# Changes to an antibody Fv against a LuxR-related regulator

The binder covered the end of a helix, the loop after it and a short neighbouring segment of a LuxR C-terminal-related transcriptional regulator from an unclassified Streptomyces. All structures and outcomes here were computed, and real binding may differ.

Target sequence: MWARAIFDLYWDRATPWPALARAAGSAVTSARQREILHELEAGYSQQQAARRLGLAERTVTKELAELRSELRARTLYQVMAWWGRSTERQLP

Starting Fv, the first reference: VH: EVQLVESGGGLVQPGGSLRLSCAASGFTFSKYNMNWVRQAPGKGLEWVSYISKSGKVMYYADSVKGRFTISRDNAKNSLYLQMNSLRAEDTAVYYCAREDVDKNFAMYMDHWGQGTLVTVSS VL: DIQLTQSPSSLSASVGDRVTITCQASQDIDSYVNWYQQKPGKAPKLLIYDASKLHTGVPSRFSGSGSGTDFTFTISSLQPEDIATYYCQQDYSNSTLTFGGGTKVEIK

Predicted starting complex, target first:
């Protein structure tokens, strides 16, 4: 039987893949939206984010508008403030 | 014609529970954010709760956090408010309201139901 | 939370009078104010959104103006059917909606 300290360390490091998949499925953000938000958080413009992700600029605009509607956020600043405090930043 | 019809109001004792429903018709329910707004007898309007069109984002007034749960079933064109641990101050007419958004992200409640009365009294 | 203070809390005016109601926000909320009318025993009805935009079907005697912290709602010529309580509401906050205390309008 493993010592409790080894057990606790092992479980902390090994987040189960099914739990991560379930968390992503219930997330407010989509995977594409999270990719865009990571680029913006890194300081890239929407145009730069589109180029870096291989997306049309209109796709980036639509994804951000959809997220703004969901969050009742009328500005991108409000979305980024929410994102900076969100655990969804850790999802794939 | 856009219609919102609340139901499930009634008399309940303090500490009790009640579930309100709002049936939507005449529009594509899944495309609209929704709110609950209440009005105590002889008083003004008080916002209660918000739910996004996907059902994934929910906001609550501080006065109801932890006691009320907003939900929606887009397949049934229905909005719900589960009210637990009811208090006398929750006595009000409860309205469901549809939220619309213009192109500049101004948000407003453009259609309201008739309301359903909740009375919390011993 | 954003607080909205309406003034006056009630008023009485004659048919044909110009009626003005004010709404003051506790912080700058840009133009994000809506105005609702509630007739006795009825649900609220949207009149004005985004401070000054008339909702579809609303008579042109109703208007709104203002930005920042100070907003005004006006009925240019009061009609008997305008007996109601009027509410301002902010939609600046994404997570908390707030109404003013209301202004009851009566006919003399």
């Amino acid at each position: 039987m493993w010592a409790r300290a080894i057990f606790d360390l092992y479980w902390d490091r090994a987040t189960p893949w099914p739990a991560l998949a379930r968390a992503a499925g219930s997330a407010v953000t989509s995977a594409r939206q999270r990719e865009i938000l990571h680029e913006l958080e890194a300081g890239y413009s929407q145009q730069q984010a589109a180029r870096r992700l291989g997306l049309a600029e209109r796709t980036v605009t639509k994804e951000l508008a959809e997220l703004r509607s969901e969050l009742r956020a009328r500005t991108l600043y409000q979305v980024m403030a929410w994102w900076g405090r969100s655990t969804e930043r850790q999802l794939p | 014609e856009v219609q919102l019809v609340e139901s499930g109001g009634g008399l309940v004792q303090p500490g009790g529970s009640l579930r309100l429903s709002c049936a939507a018709s005449g529009f594509t329910f899944s495309k609209y954010n929704m709110n609950w707004v209440r009005q105590a007898p002889g008083k003004g309007l008080e916002w209660v709760s918000y739910i996004s069109k996907s059902g994934k984002v929910m906001y609550y007034a501080d006065s109801v956090k932890g006691r009320f749960t907003i939900s929606r079933d887009n397949a049934k064109n229905s909005l719900y408010l589960q009210m637990n641990s009811l208090r006398a101050e929750d006595t009000a007419v409860y309205y469901c309201a549809r939220e619309d958004v213009d192109k500049n992200f101004a948000m407003y409640m453009d259609h309201w139901g008739q309301g359903t009365l909740v009375t919390v009294s011993s | 939370d954003i607080q909205l203070t309406q003034s006056p809390s009630s008023l009485s005016a004659s048919v044909g009078d110009r009626v003005t109601i004010t709404c003051q926000a506790s912080q700058d909320i840009d133009s994000y104010v809506n105005w609702y009318q509630q007739k006795p025993g009825k649900a609220p009805k949207l009149l004005i959104y985004d401070a000054s935009k008339l909702h579809t079907g609303v008579p042109s005697r109703f208007s709104g103006s203002g930005s920042g912290t100070d907003f005004t709602f006006t009925i240019s010529s009061l009609q008997p059917e305008d007996i109601a309580t009027y509410y301002c509401q902010q939609d600046y906050s994404n997570s908390t909606l707030t109404f003013g205390g209301g202004t009851k309008v009566e006919i003399k």

Binder residues carry HC (heavy chain) or LC (light chain); unprefixed residues are the target's. Numbering is sequential along each chain. Each trial was compared with the reference, the best design so far.

## 1. HC E99Y/F105Y

In CDR-H3, HC E99 formed a salt bridge with R72, and HC F105 packed against A65, R68 and R74. The variant was predicted to bind more weakly. HC Y99 hydrogen-bonded to R72, whose salt bridge passed to LC D91, and HC Y105 stopped packing on A65 and R74. Lost charge pairing at HC 99 or reduced packing could be responsible.

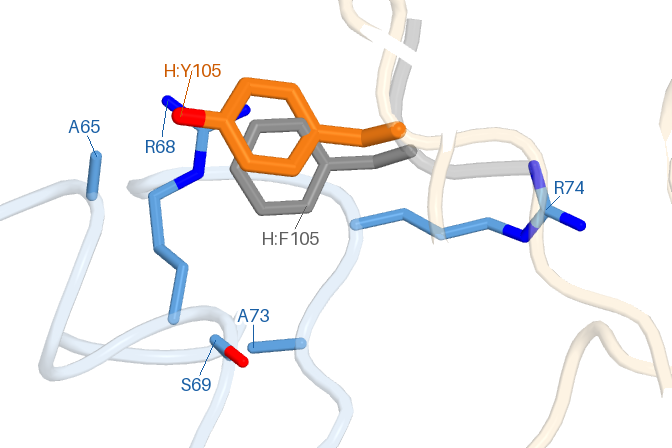
HC F105Y near A65, R68 and R74, with the old side chain gray, the new one orange and target residues blue. The close-ups each come from a single predicted structure, whose polar contacts are dashed; some don't hold up in repeat predictions, and the text doesn't count them.

## 2. HC Y59N, LC N94D

HC Y59 (CDR-H2) and LC N94 (CDR-L3) each hydrogen-bonded to the L71 backbone and lay against R72. Predicted binding weakened. HC N59 made no steady contact and LC D94 only grazed the target. Asparagine was probably too short, and aspartate cannot donate a hydrogen bond to a backbone carbonyl.

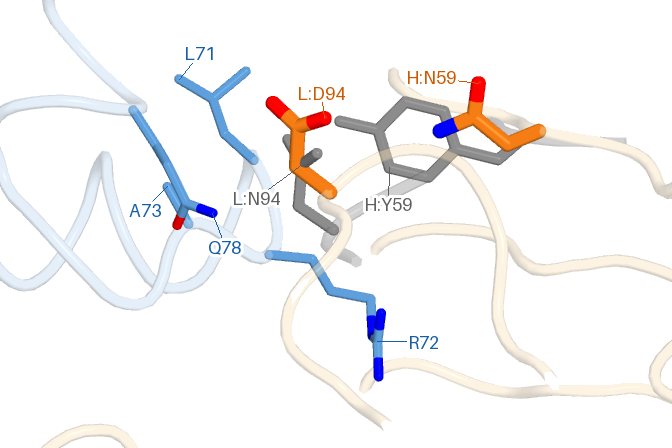
LC N94D and HC Y59N beside L71, R72 and Q78.

## 3. HC K56E/Y59V

HC K56 hydrogen-bonded to the A27 backbone and rested on V28, while HC Y59 held L71. This pair was predicted to bind much more weakly. The model could not place the binder reliably, so any cause is conjectural, although both changes removed hydrogen-bond donors.

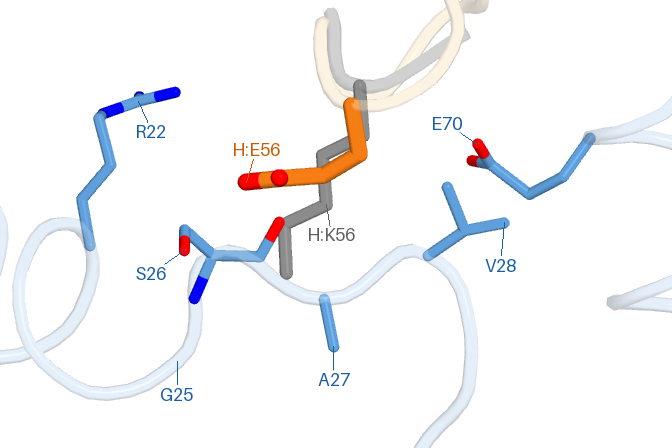
HC K56E near A27, V28 and E70.

## 4. HC M107Y/M109L

Within CDR-H3, HC M107 packed against R72, and HC M109 had no steady target contact. The design was predicted to bind more tightly and became the reference. HC Y107 packed on R72 and A73 and hydrogen-bonded to the R68 and A73 backbone. Its hydroxyl-bearing ring plausibly anchored the helix end, though an indirect contribution from HC L109, still out of contact, remained possible.

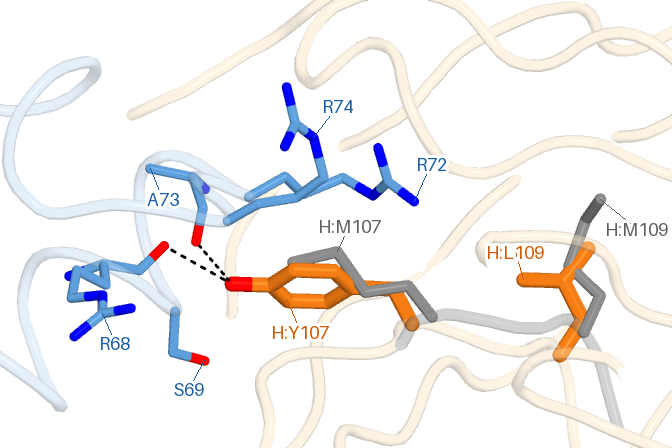
HC M107Y/M109L with R68, R72 and A73.

## 5. HC S54F/Y59W

HC S54 hydrogen-bonded to E70 through both backbone and side chain, and HC Y59 contacted L71. Weaker binding was predicted. HC F54 lay against E66 and E70 without hydrogen bonding, and HC W59 lost its hold on the target. Nonpolar bulk was probably a poor substitute for a hydroxyl beside these carboxylates.

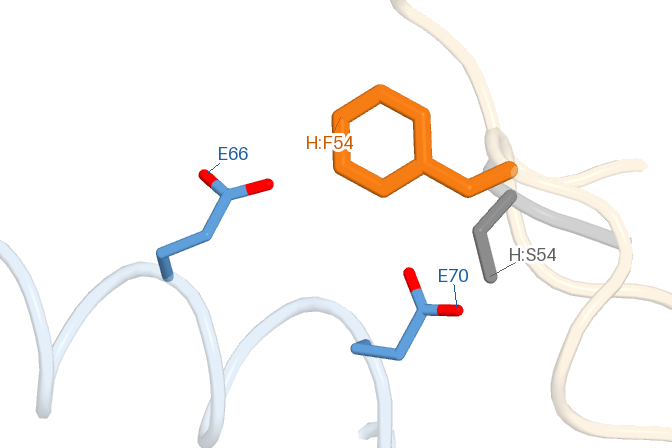
HC S54F beside E66 and E70.

## 6. HC S52Y, LC S93E

HC S52 sat against E70 and hydrogen-bonded to it, while the LC S93 backbone bonded to R72. Predicted binding became far weaker, and no dependable model of the complex emerged. Tyrosine may have crowded E70, but the added glutamate could also have contributed.

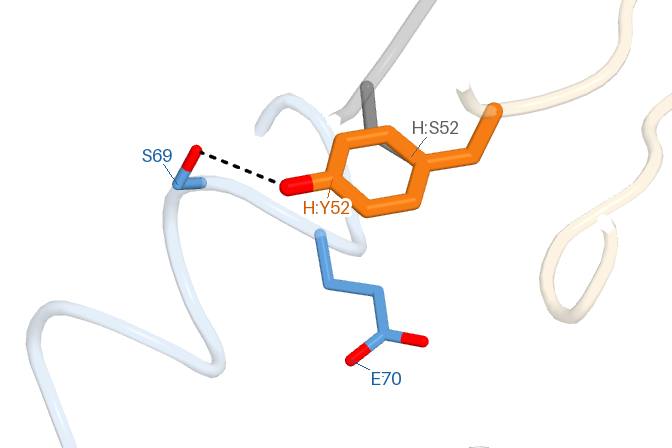
HC S52Y near S69 and E70.

## 7. HC V101A, LC L97Y

HC V101 had no lasting target contact, whereas LC L97 packed against R72. The model predicted weaker binding. HC A101 remained clear of the target. LC Y97 and HC N35 gained hydrogen bonds to R72, but LC S93 lost its own and HC Y59 stopped packing on L71. The larger ring may have disturbed the fit around the arginine.

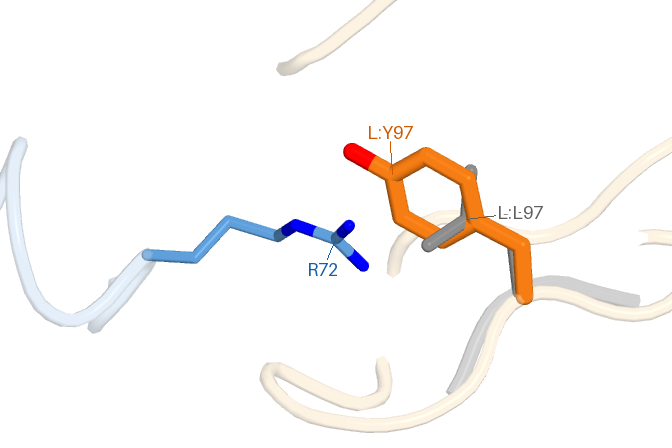
LC L97Y beside R72.

## 8. HC S52T, LC D91N

HC S52 hydrogen-bonded to E70, and LC D91 by now only brushed R72 and R74. Together the changes were predicted to weaken binding. Both new residues made only marginal contact, and the bonds from HC N33 to S69, HC Y50 to E70 and HC K53 to E66 disappeared. Even threonine's extra methyl may have pushed CDR-H2 away from the helix.

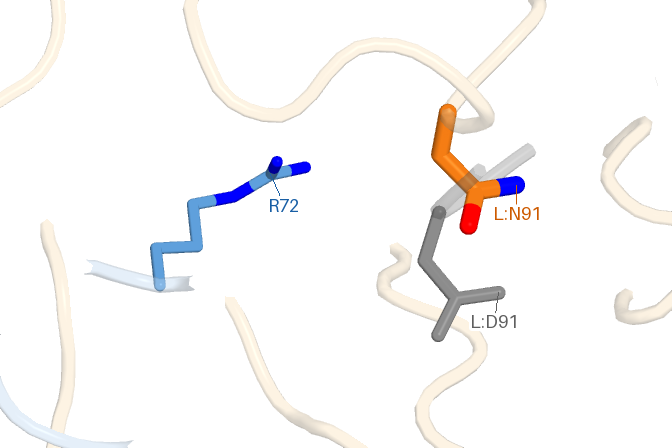
LC D91N near R72.

## 9. HC E99V/K103E

HC E99 paired with R72, while HC K103 made no steady target contact. Binding was expected to be weaker. Neither new residue engaged the target, and LC N94 no longer packed on R72. Loss of the salt bridge was the likeliest cause.

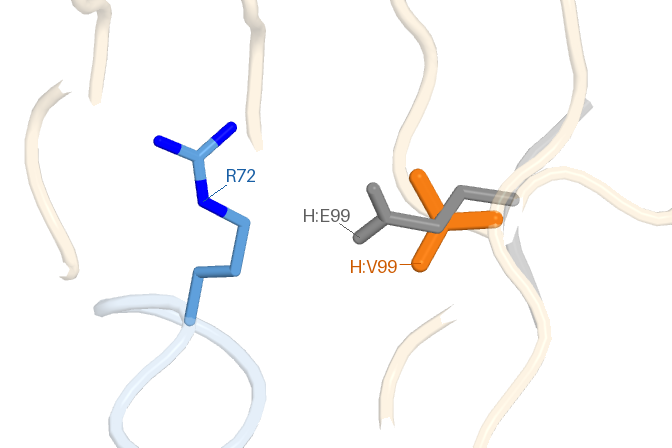
HC E99V near R72.

## 10. HC F105G, LC Y92A

HC F105 covered A65, R68 and R74, and LC Y92 packed on R74 and hydrogen-bonded to it through the backbone. The resulting Fv was predicted to bind more weakly. Both new residues made only backbone hydrogen bonds to R74, which apparently could not replace the rings' packing.

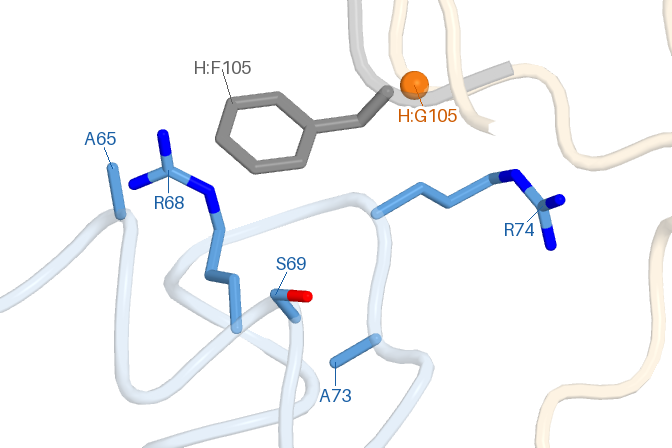
HC F105G near A65, R68 and R74.

## 11. HC V101K, LC D91T

HC V101 lacked steady contact, and LC D91 lay at the fringe of R72 and R74. Tighter binding was predicted, and both changes were carried forward. HC K101 grazed S69 and LC T91 grazed R74, while R72 exchanged a hydrogen bond with LC S93 for one with HC N35. These contacts did not explain the gain.

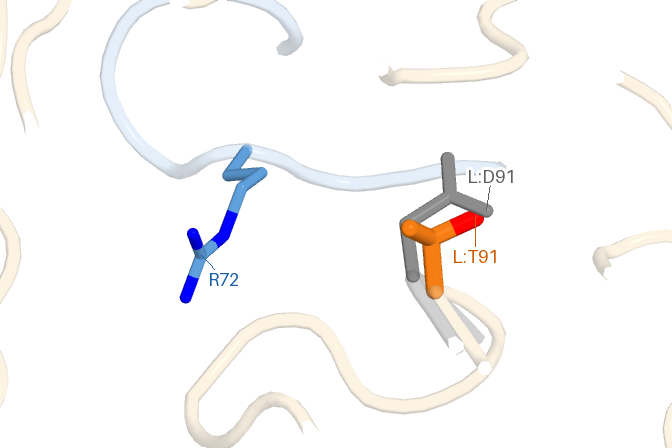
LC D91T near R72.

## 12. HC F105L, LC L97F

HC F105 spanned A65, R68 and R74, and LC L97 rested against R72. Much weaker binding was predicted. LC F97 still packed on R72, but HC L105 reached only R74, and HC N33 and HC Y50 lost their hydrogen bonds to the helix backbone. A smaller side chain on one side and a larger one on the other may have shifted the binder.

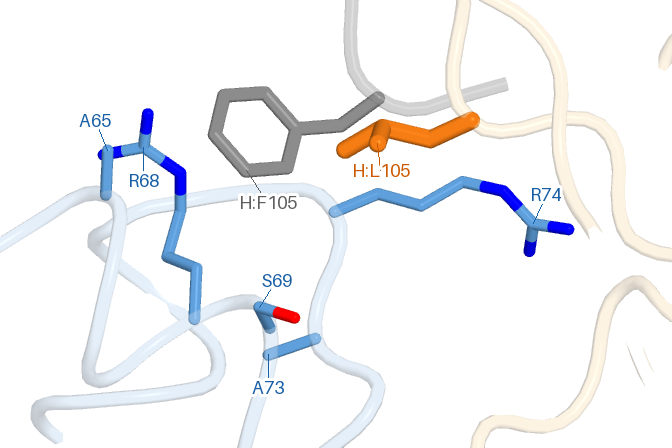
HC F105L near A65, R68 and R74.

## 13. HC E99D, LC S95T

HC E99 held R72 in a salt bridge, and LC S95 scarcely reached that arginine. The variant was predicted to bind more tightly and replaced the reference. HC D99 kept the salt bridge and packing, LC T95 made no steady contact, and R72 lost hydrogen bonds to HC N35 and LC N94. The shorter acid may have fitted better, but the contacts showed no clear reason.

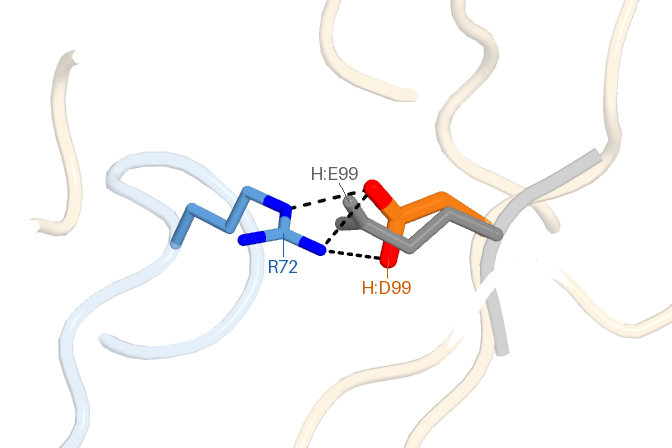
HC E99D beside R72.

## 14. HC N33Q/D100N

HC N33, in CDR-H1, hydrogen-bonded to the S69 backbone, while HC D100 had no steady target contact. The prediction was for weaker binding. HC Q33 added a bond to the S69 side chain and HC N100 stayed out of contact, but HC D99 stopped packing on R72. Either change might have unsettled that neighbouring aspartate.

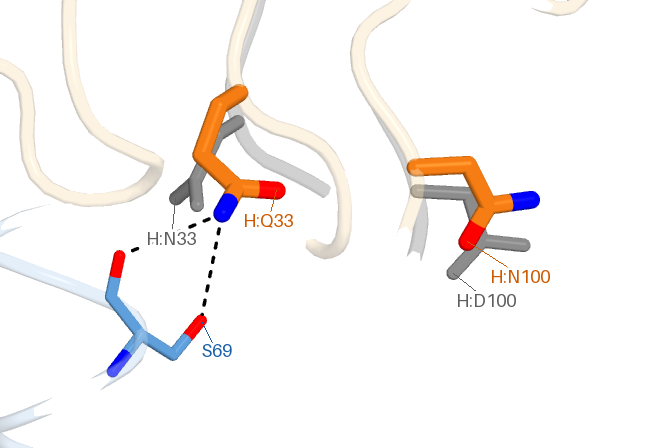
HC N33Q/D100N with S69.

## 15. HC D99T, LC Y92N

HC D99 paired with R72, and LC Y92 lay against R74 and bonded to it. This combination was predicted to bind more weakly. HC T99 lost contact, and LC N92 made a backbone hydrogen bond to Q78 instead. New R72 contacts elsewhere apparently did not offset the missing charge and ring.

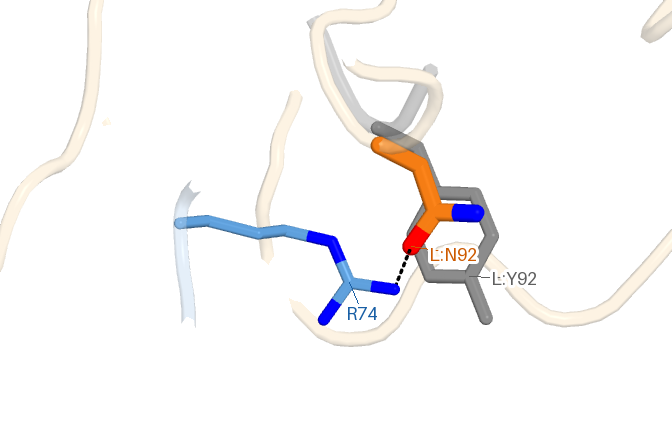
LC Y92N near R74.

## The final design and the target's preferences

The best design, from trial 13, carried HC E99D/V101K/M107Y/M109L and LC D91T/S95T. It had a confidently modelled interface and was predicted to bind far more tightly than the starting Fv.

Final Fv: VH: EVQLVESGGGLVQPGGSLRLSCAASGFTFSKYNMNWVRQAPGKGLEWVSYISKSGKVMYYADSVKGRFTISRDNAKNSLYLQMNSLRAEDTAVYYCARDDKDKNFAYYLDHWGQGTLVTVSS VL: DIQLTQSPSSLSASVGDRVTITCQASQDIDSYVNWYQQKPGKAPKLLIYDASKLHTGVPSRFSGSGSGTDFTFTISSLQPEDIATYYCQQTYSNTTLTFGGGTKVEIK

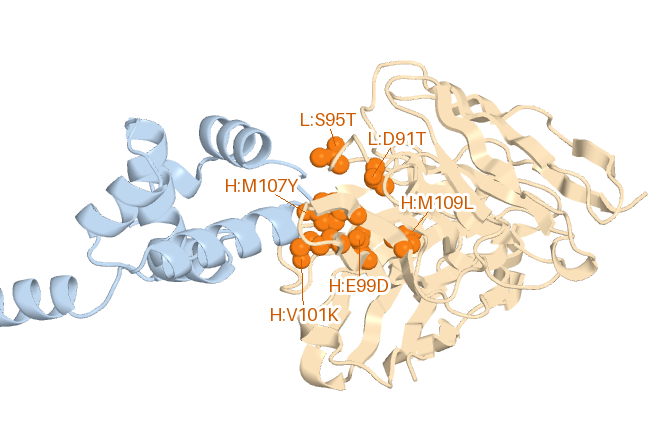
The final complex, with the target pale blue, the binder pale orange and side chains that differ from the start as orange spheres.

Because changes came in pairs, preferences at single positions are inferences. Around R72, the predictions favored an acid at HC 99, leucine at LC 97 and tyrosine at HC 107, which also bonded to the target backbone. They favored phenylalanine at HC 105 across A65, R68 and R74, and tyrosine at LC 92 against R74.

On the acidic side, the preferred arrangement kept small serines at HC 52 and HC 54 for E70, with HC K53 opposite E66. HC N33, HC Y50, HC K56, HC Y59 and LC N94 supplied hydrogen bonds to exposed target backbone.

The predictions argued against neutralizing HC 99, enlarging HC 52, HC 54 or LC 97, and replacing HC Y59, HC F105 or LC Y92. An added hydrogen bond was not enough when existing packing or charge pairing was lost.